The target is adenylate kinase isoenzyme 6 homolog: MRKSPNIIITGTPGVGKTTHCEALAERTGLRHLSVNQIVKEKECHEGWDEKFMSWIVDEDKLLDAIEPDALAGGCIIDWHACDLFPARWIDLVVVLRVDSTTLYDRLAARKYPEEKLQENLDSEIMEVLLQEARDSYVPEIVVELTSNSTDEMESNVDRIVSWFEQWKKDNNAEREDGDGGGEEGGKQTVDED

The starting design is a 63-residue minibinder: MSAAQERRFERYYEVAERLHELHREASGSREAFERVLELRYRFYAAGGEDFADYYFERYRAQQ

Predicted starting complex, target first:
Amino acid sequence: MRKSPNIIITGTPGVGKTTHCEALAERTGLRHLSVNQIVKEKECHEGWDEKFMSWIVDEDKLLDAIEPDALAGGCIIDWHACDLFPARWIDLVVVLRVDSTTLYDRLAARKYPEEKLQENLDSEIMEVLLQEARDSYVPEIVVELTSNSTDEMESNVDRIVSWFEQWKKDNNAEREDGDGGGEEGGKQTVDED
Amino acid sequence: MSAAQERRFERYYEVAERLHELHREASGSREAFERVLELRYRFYAAGGEDFADYYFERYRAQQ
């Protein structure tokens, strides 16, 4: 159906989601969809939580905003959550993990309010996103990757690119049949990963 | 959630708050810091997935 896959890159803020997504987009040509930017720019929220420095997401609005891109395919969905999207939209879910000590060091360097730092650390320790991914998607498309160093990040991107190339071979056996259509840039900047 | 489970989760939450304090107090010693982090990991694993939902809801409400 889709000519290009949709990939979720998720993980606790601070694990390096945006860096992975930027590298992946450059190497694959897939469109980087920064969910935090979309929530802000398209007002898919019910307000800002000052204590946790996060948007209170309006899920229906967010799904409506993303649906056209998801149906077209070729998206890298960058978010600190993964369980909102219908499973039929998603071809791969990457859950980035980082050692709790490394995560703490990265979060401490970011000047987060103490409440946000502790919440993110506990979320990673309790494996919240990994469990959300496993509860929401079939095991065959959920991949857990560690990102404790630049070397690991580069290796992760290589592995995802290899998966992408194989996916296209497996799902595009025939010539194309759709029209070329344009695409839109317009995602930018990170949340507070 | 039963009343007994809620009381157990309330006690677990109080321990988690204490572990946050110990973590901050240990910031001047890498070894102490890492031991407190290991205790947090072990403690949260003992609480199970149902505790995680209780924990984050209460944490956000109290902060």
């Amino acid at each position: 159906m889709r000519k290009s896959p949709n990939i979720i890159i998720t993980g606790t803020p601070g694990v390096g989601k945006t860096t992975h997504c930027e590298a992946l987009a450059e190497r694959t040509g897939l469109r980087h969809l920064s969910v935090n930017q979309i929530v802000k720019e398209k007002e898919c929220h019910e307000g800002w939580d000052e204590k946790f420095m996060s948007w209170i997401v309006d899920e229906d609005k967010l799904l409506d905003a993303i649906e056209p891109d998801a149906l077209a395919g070729g998206c890298i969905i960058d978010w600190h959550a993964c369980d909102l999207f219908p499973a039929r939209w998603i071809d791969l879910v990457v859950v980035l993990r980082v050692d709790s000590t490394t995560l703490y060091d990265r979060l401490a360097a970011r000047k987060y309010p103490e409440e946000k730092l502790q919440e993110n650390l506990d979320s990673e320790i309790m494996e919240v996103l990994l469990q959300e991914a496993r509860d929401s998607y079939v095991p065959e498309i959920v991949v857990e990757l560690t990102s404790n160093s630049t070397d690991e990040m580069e290796s992760n991107v290589d592995r995802i690119v290899s998966w992408f190339e194989q996916w296209k071979k497996d799902n595009n056996a025939e010539r194309e049949d759709g029209d070329g259509g344009g695409e839109e840039g317009g995602k930018q900047t990170v949340d507070e990963d | 959630m039963s009343a007994a489970q809620e009381r157990r989760f309330e006690r677990y939450y109080e321990v988690a708050e204490r572990l946050h304090e110990l973590h901050r107090e240990a910031s001047g010693s890498r070894e102490a810091f890492e031991r407190v982090l290991e205790l947090r990991y072990r403690f949260y694993a003992a609480g199970g997935e149902d505790f995680a939902d209780y924990y984050f809801e209460r944490y956000r409400a109290q902060q």

The site is mostly helical and distinctly acidic. Target Asp122 lies in the middle, beside a hydrophobic patch of Leu121, Ile125, Met126 and Val128, with Tyr104 and the carboxylates of Asp105, Glu115, Glu119 and Asp135 around them. The binder meets this surface with three helices. Every structure and outcome here is computed, not measured. Each candidate is made from, and compared with, the best design so far, the incumbent.

The first candidate carries R30V, and its predicted grip on the target loosens. Arg30, in binder helix 2, forms a salt bridge with target Asp105. Valine has neither the reach nor the charge for that, which may be why the variant cannot be placed reliably. The starting design remains the incumbent.

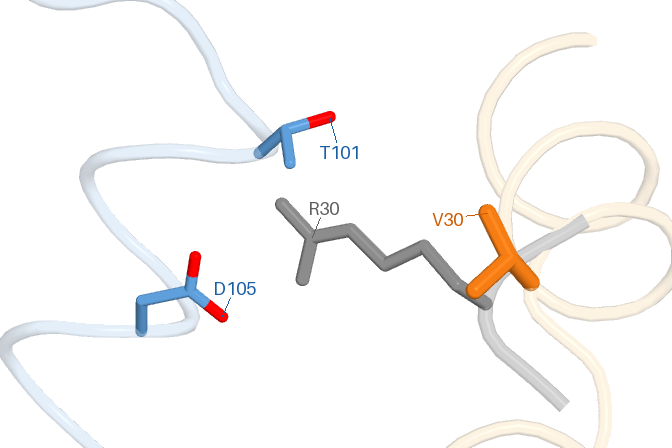
R30V is laid onto the incumbent's pose, with the old side chain in gray, the new one in orange, and target Thr101 and Asp105 in blue. In every panel, a dashed line is a polar contact in that particular model; some don't hold up in repeat predictions, and the text doesn't count them.

L37F with E49R seems to enhance predicted affinity. Binder Leu37 rests against target Ser100, Thr101 and Leu121, and the larger phenylalanine keeps these while reaching Tyr104 and Ile125. In binder helix 3, Glu49 sits near the like charge of target Asp135, whereas arginine forms a salt bridge with it. Binder Arg40 also gains contact with target Ile125. Both substitutions make chemical sense, but their contributions cannot be separated here. Both are carried forward.

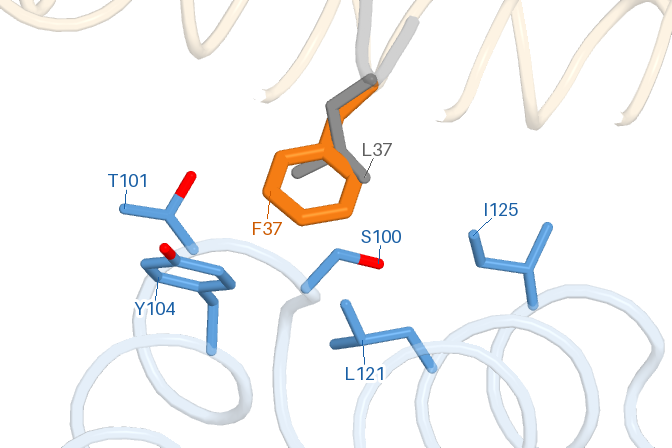
L37F is shown with target Ser100, Thr101, Tyr104, Leu121 and Ile125.

For A52L, the computed binding outlook is strongly negative. Ala52, in binder helix 3, only grazes target Met126, and with leucine there no dependable complex emerges. A light contact need not mean spare room, and the branched side chain probably crowds the interface. Alanine stays.

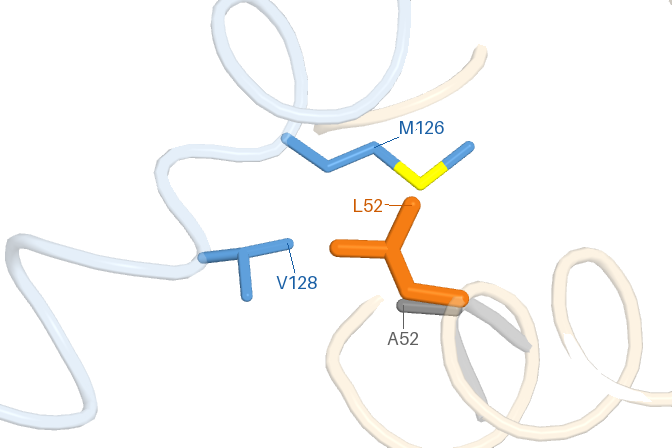
A52L is superimposed on the incumbent's pose beside target Met126 and Val128.

With Y59R, the modelled grip tightens. Tyr59, in binder helix 3, lies against target Glu115 and Glu119 and hydrogen-bonds to the Glu115 backbone. Arginine preserves that bond and adds a salt bridge to Glu115, a plausible source of the gain. Elsewhere, binder Arg49 and Ala52 settle against target Gln131 and Met126, respectively, while binder Arg60 lets go of target Glu119 and binder Gln63 leaves target Glu115. This candidate becomes the incumbent.

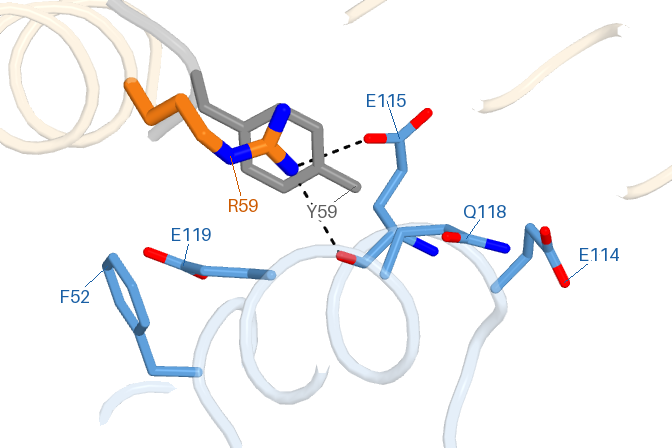
Y59R is shown among target Phe52, Glu114, Glu115, Gln118 and Glu119.

A52W appears to diminish predicted affinity sharply. Binder Ala52 now sits directly against target Met126, and the tryptophan variant has no convincing placement. Together with the leucine result, this suggests that helix 3 passes too close to the target to accept bulk here. The incumbent stands.

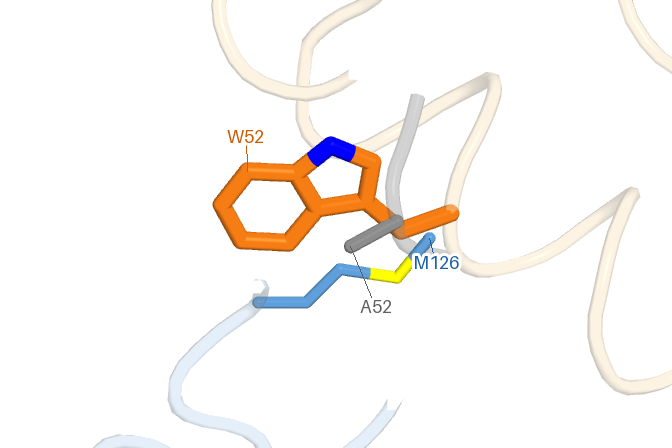
A52W is shown next to target Met126.

For F33M with F56D, the predicted outlook is very poor. Phe33, in binder helix 2, leans on target Tyr104, while Phe56, in helix 3, spreads over target Glu119, Asp122, Ser123, Met126 and Val128. The variant yields no trustworthy arrangement and is set aside. I suspect the aspartate, which replaces a broad hydrophobic face with negative charge near other carboxylates, but this pairing cannot assign blame.

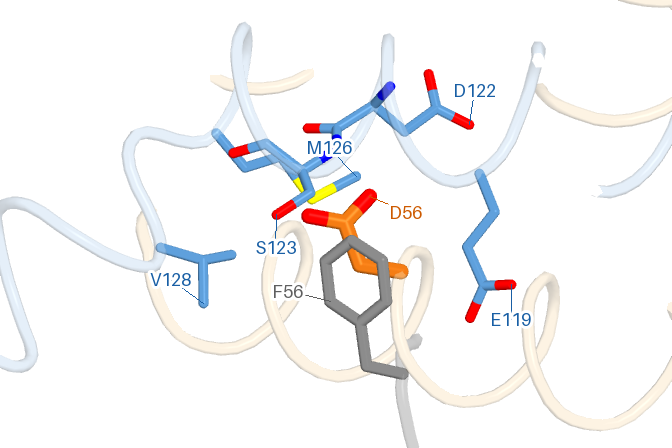
F56D is laid onto the incumbent's pose with target Glu119, Asp122, Ser123, Met126 and Val128.

The computed grip of the F33D variant loosens greatly, and its position on the target becomes uncertain. Aspartate removes the binder ring that covers target Tyr104 and probably brings negative charge close to target Asp105. Either could be costly, and the substitution is not kept.

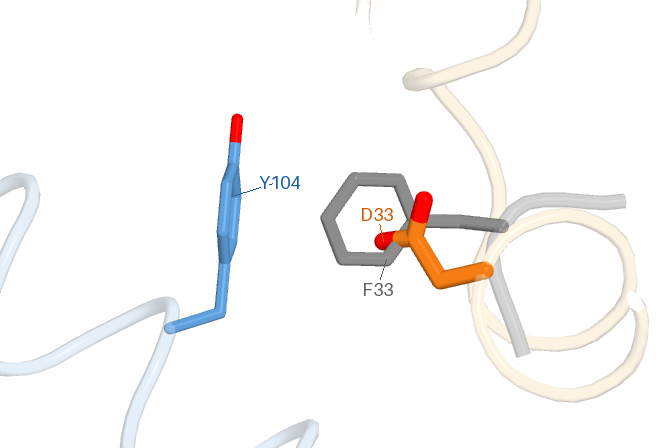
F33D is shown beside target Tyr104.

F51V seems to cut modelled affinity severely. Phe51, in binder helix 3, touches target Met126, and the valine variant cannot be docked with confidence. Valine is shorter and less comfortable in a helix, so the damage may involve the binder's own structure as well as the contact. Phenylalanine is retained.

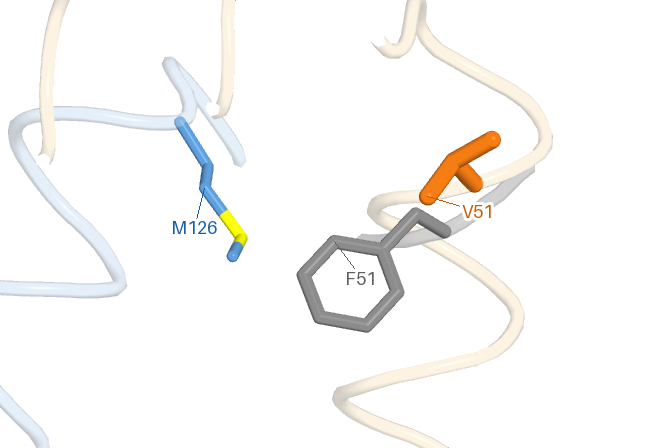
F51V is shown with target Met126.

For H20L with R40F, the computed outlook is strongly unfavorable. His20, in binder helix 1, contacts target Gln118 and hydrogen-bonds to Asp122. Arg40, in binder helix 2, hydrogen-bonds to the same glutamine and forms a salt bridge with the same aspartate. Hydrophobic replacements cannot supply these polar bonds, a likely reason that no well-defined complex results. Their separate costs are unknown, and neither is kept.

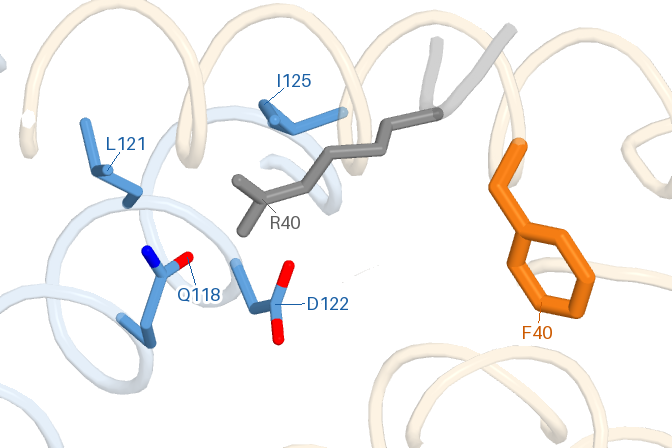
R40F is superimposed on the incumbent's pose with target Gln118, Leu121, Asp122 and Ile125.

With Y55E, the predicted grip slackens drastically. Tyr55, in binder helix 3, hydrogen-bonds to target Asp122 and lays its ring against that residue and Met126. Glutamate would give up the ring and set one carboxylate against another, which could explain why the variant finds no reliable seat. The incumbent is unchanged.

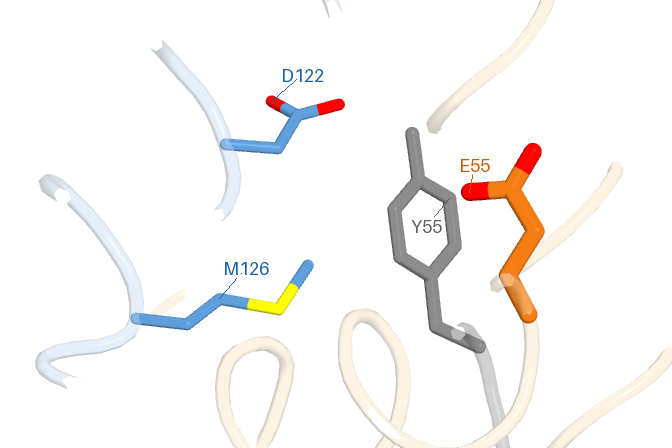
Y55E is laid onto the incumbent's pose near target Asp122 and Met126.

H20Q with Y55R is expected to diminish affinity greatly. Binder His20 and Tyr55 both hydrogen-bond to target Asp122. Their replacements can donate hydrogen bonds too, yet the model gives no secure binding mode, and the pair is dropped. Geometry around this aspartate may matter as much as polarity, though we cannot tell which substitution does the harm.

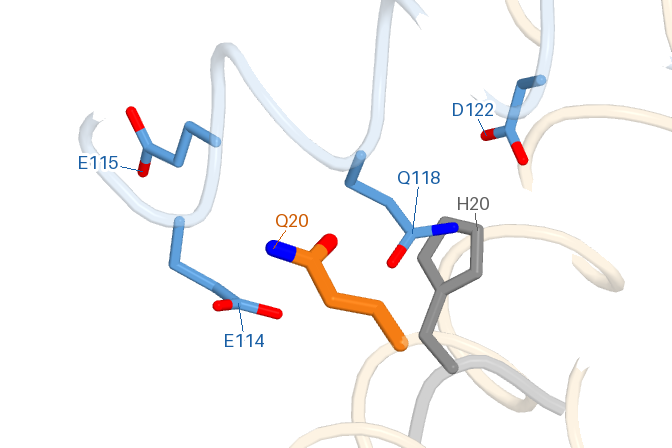
H20Q is shown with target Glu114, Glu115, Gln118 and Asp122.

For F33R, the predicted binding outlook is strongly positive. Binder Arg33 lies against target Tyr104, as the phenylalanine does. Elsewhere, binder Arg59 gains packing and a salt bridge with target Glu119, while binder Phe56 loses touch with target Asp122. Arginine's long, flat-ended side chain can cover an aromatic ring, and its charge probably suits this acidic neighborhood, consistent with the opposite result for aspartate. It makes no salt bridge of its own in this model, however, so the contacts only partly explain so large a gain. This candidate is the new incumbent.

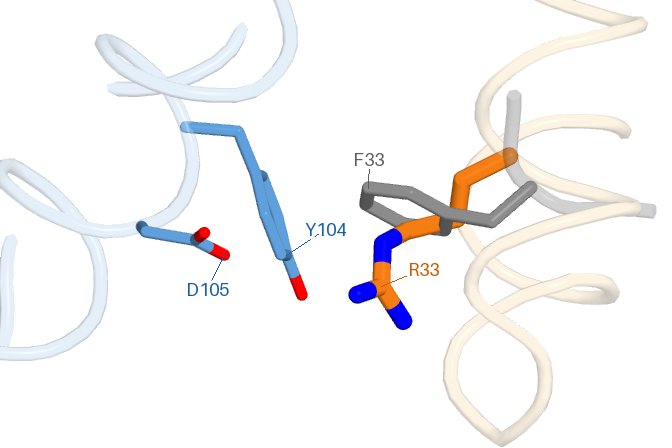
F33R is shown beside target Tyr104 and Asp105.

The modelled grip of the Y55L variant loosens greatly. Leucine keeps the contact with target Met126 but loses the tyrosine's hydrogen bond and packing with Asp122. Binder His20 and Arg59 make new contacts with that aspartate, while Arg59 gives up its bonds to target Glu115 and binder Phe56 leaves target Glu119. Hydrophobic contact alone is apparently insufficient, and the need for both ring and hydroxyl would fit every variant at this position. Tyrosine stays.

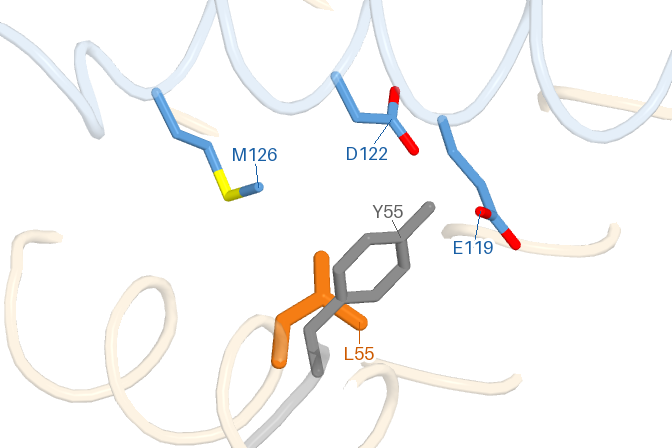
Y55L is shown with target Glu119, Asp122 and Met126.

Y44L seems to reduce computed affinity steeply. Tyr44, in binder helix 2, contacts target Asp122, Ile125 and Met126. Leucine still touches them all but cannot make the hydrogen bond to Asp122. Binder Arg40 also slips off target Ile125, and binder His20 gains packing against target Asp122. With so much contact preserved, the missing hydroxyl is the likeliest cause. The incumbent holds.

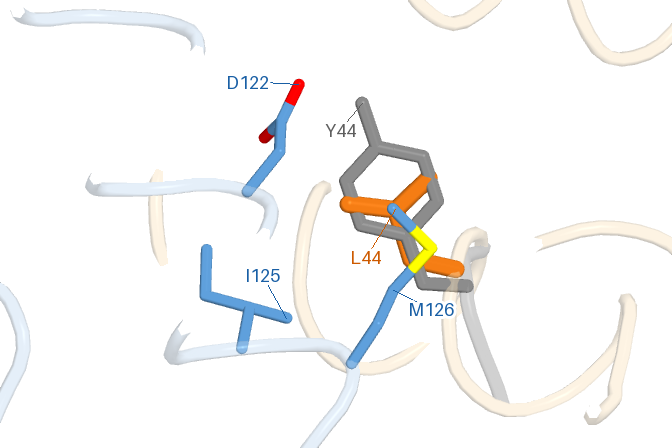
Y44L is shown against target Asp122, Ile125 and Met126.

For R49S with Q63R, the predicted outlook is about neutral. Serine gives up binder Arg49's contact with target Gln131 and its salt bridge to Asp135. At the binder's C-terminus, arginine exchanges Gln63's contact with target Lys51 for one with Phe52 and a salt bridge to Glu119. Meanwhile binder Phe56 leaves target Glu119, binder Arg59 loses its salt bridge to target Glu115, and binder Arg60 leaves target Phe52. Gains and losses may cancel, or these peripheral contacts may matter little. Neither substitution is adopted.

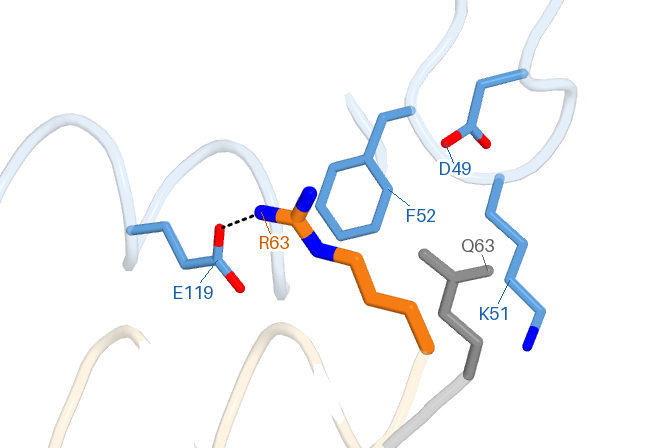
Q63R is shown with target Asp49, Lys51, Phe52 and Glu119.

With F37I, the computed grip loosens. In the incumbent, binder Phe37 spans target Ser100, Thr101, Tyr104 and Leu121, whereas isoleucine reaches only Ser100. Binder Arg33 gains a salt bridge to target Asp105, and binder Arg40 and Phe56 pick up target Leu121 and Asp122, respectively, but these apparently do not compensate. A broad ring seems to fill this spot better, and phenylalanine remains.

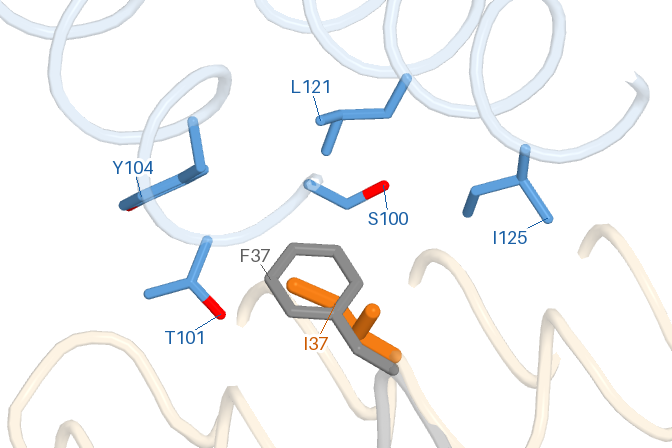
F37I is shown among target Ser100, Thr101, Tyr104, Leu121 and Ile125.

Y41M appears to diminish predicted affinity. Tyr41, in binder helix 2, rests on target Ser100 and Ile125 and hydrogen-bonds to the serine. Methionine keeps only the hydrophobic contact with Ile125, so losing the link to Ser100 probably accounts for the decline. The substitution is not carried forward.

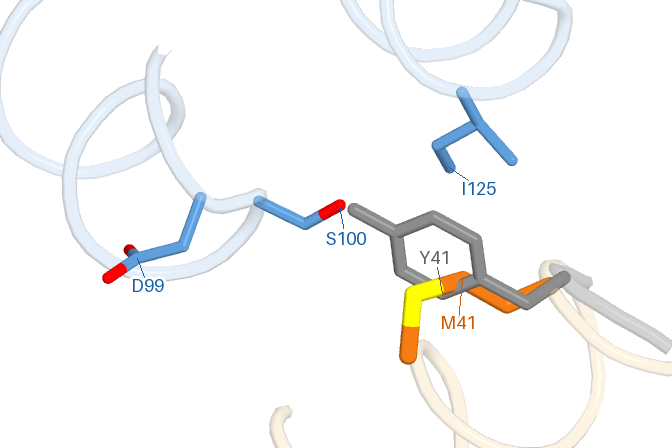
Y41M is shown with target Asp99, Ser100 and Ile125.

For H23N, the modelled outlook is strongly negative. His23, in binder helix 1, lies against target Tyr104 and hydrogen-bonds to Gln118. Asparagine, probably too short to do either, makes no lasting contact with the target. Binder Arg59 also loses its packing against target Glu119, and new contacts from binder Arg33 to target Asp105 and from binder Phe56 to target Asp122 do not make up the difference. Histidine stays.

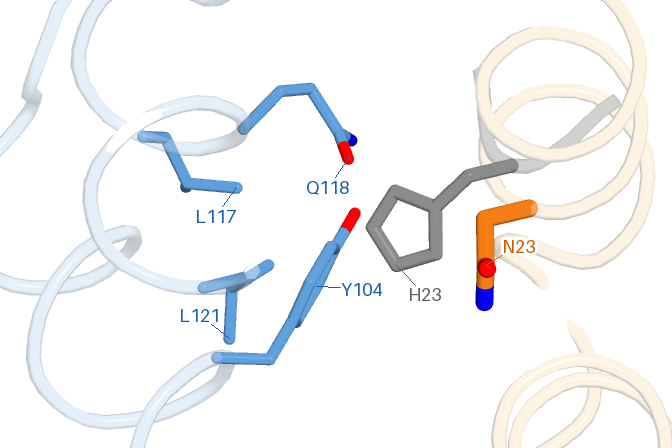
H23N is shown with target Tyr104, Leu117, Gln118 and Leu121.

The best design overall carries F33R, L37F, E49R and Y59R, and is predicted to bind far better than the start: MSAAQERRFERYYEVAERLHELHREASGSREARERVFELRYRFYAAGGRDFADYYFERRRAQQ

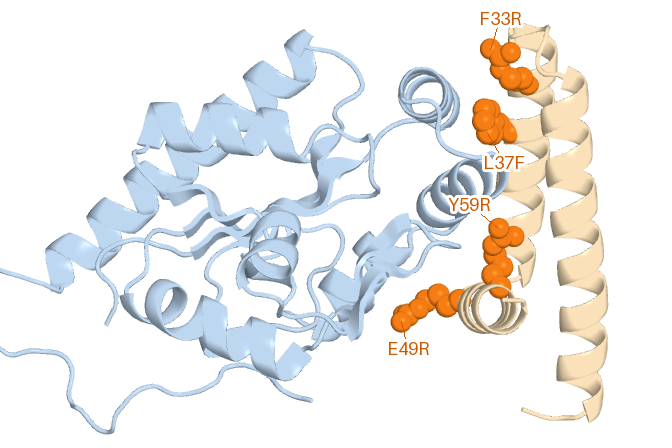
The whole final complex is shown with the target in pale blue, the binder in pale orange, and the side chains that differ from the start as orange spheres.

What the predictions favor against this target is a precisely arranged polar center. Binder His20, Arg40, Tyr44 and Tyr55 converge on target Asp122, while binder His23 and Arg40 hydrogen-bond to target Gln118. Around that center they favor aromatic side chains: binder Phe37 and Tyr41 near target Ser100, and binder Phe56 over target Met126 and Val128. The case for binder positions 20, 40 and 56 rests on their contacts and on paired substitutions. Binder Phe51 is also worth keeping, although it has no steady target contact in the final model, and position 52 should stay as small as alanine.

Toward the acidic rim, the predictions favor arginine at binder positions 30, 33 and 59, with weaker evidence at 49. They disfavor carboxylates in place of the interface rings, bulk at position 52, shorter side chains that lose reach, and the exchange of a hydrogen-bonding tyrosine for a purely hydrophobic residue.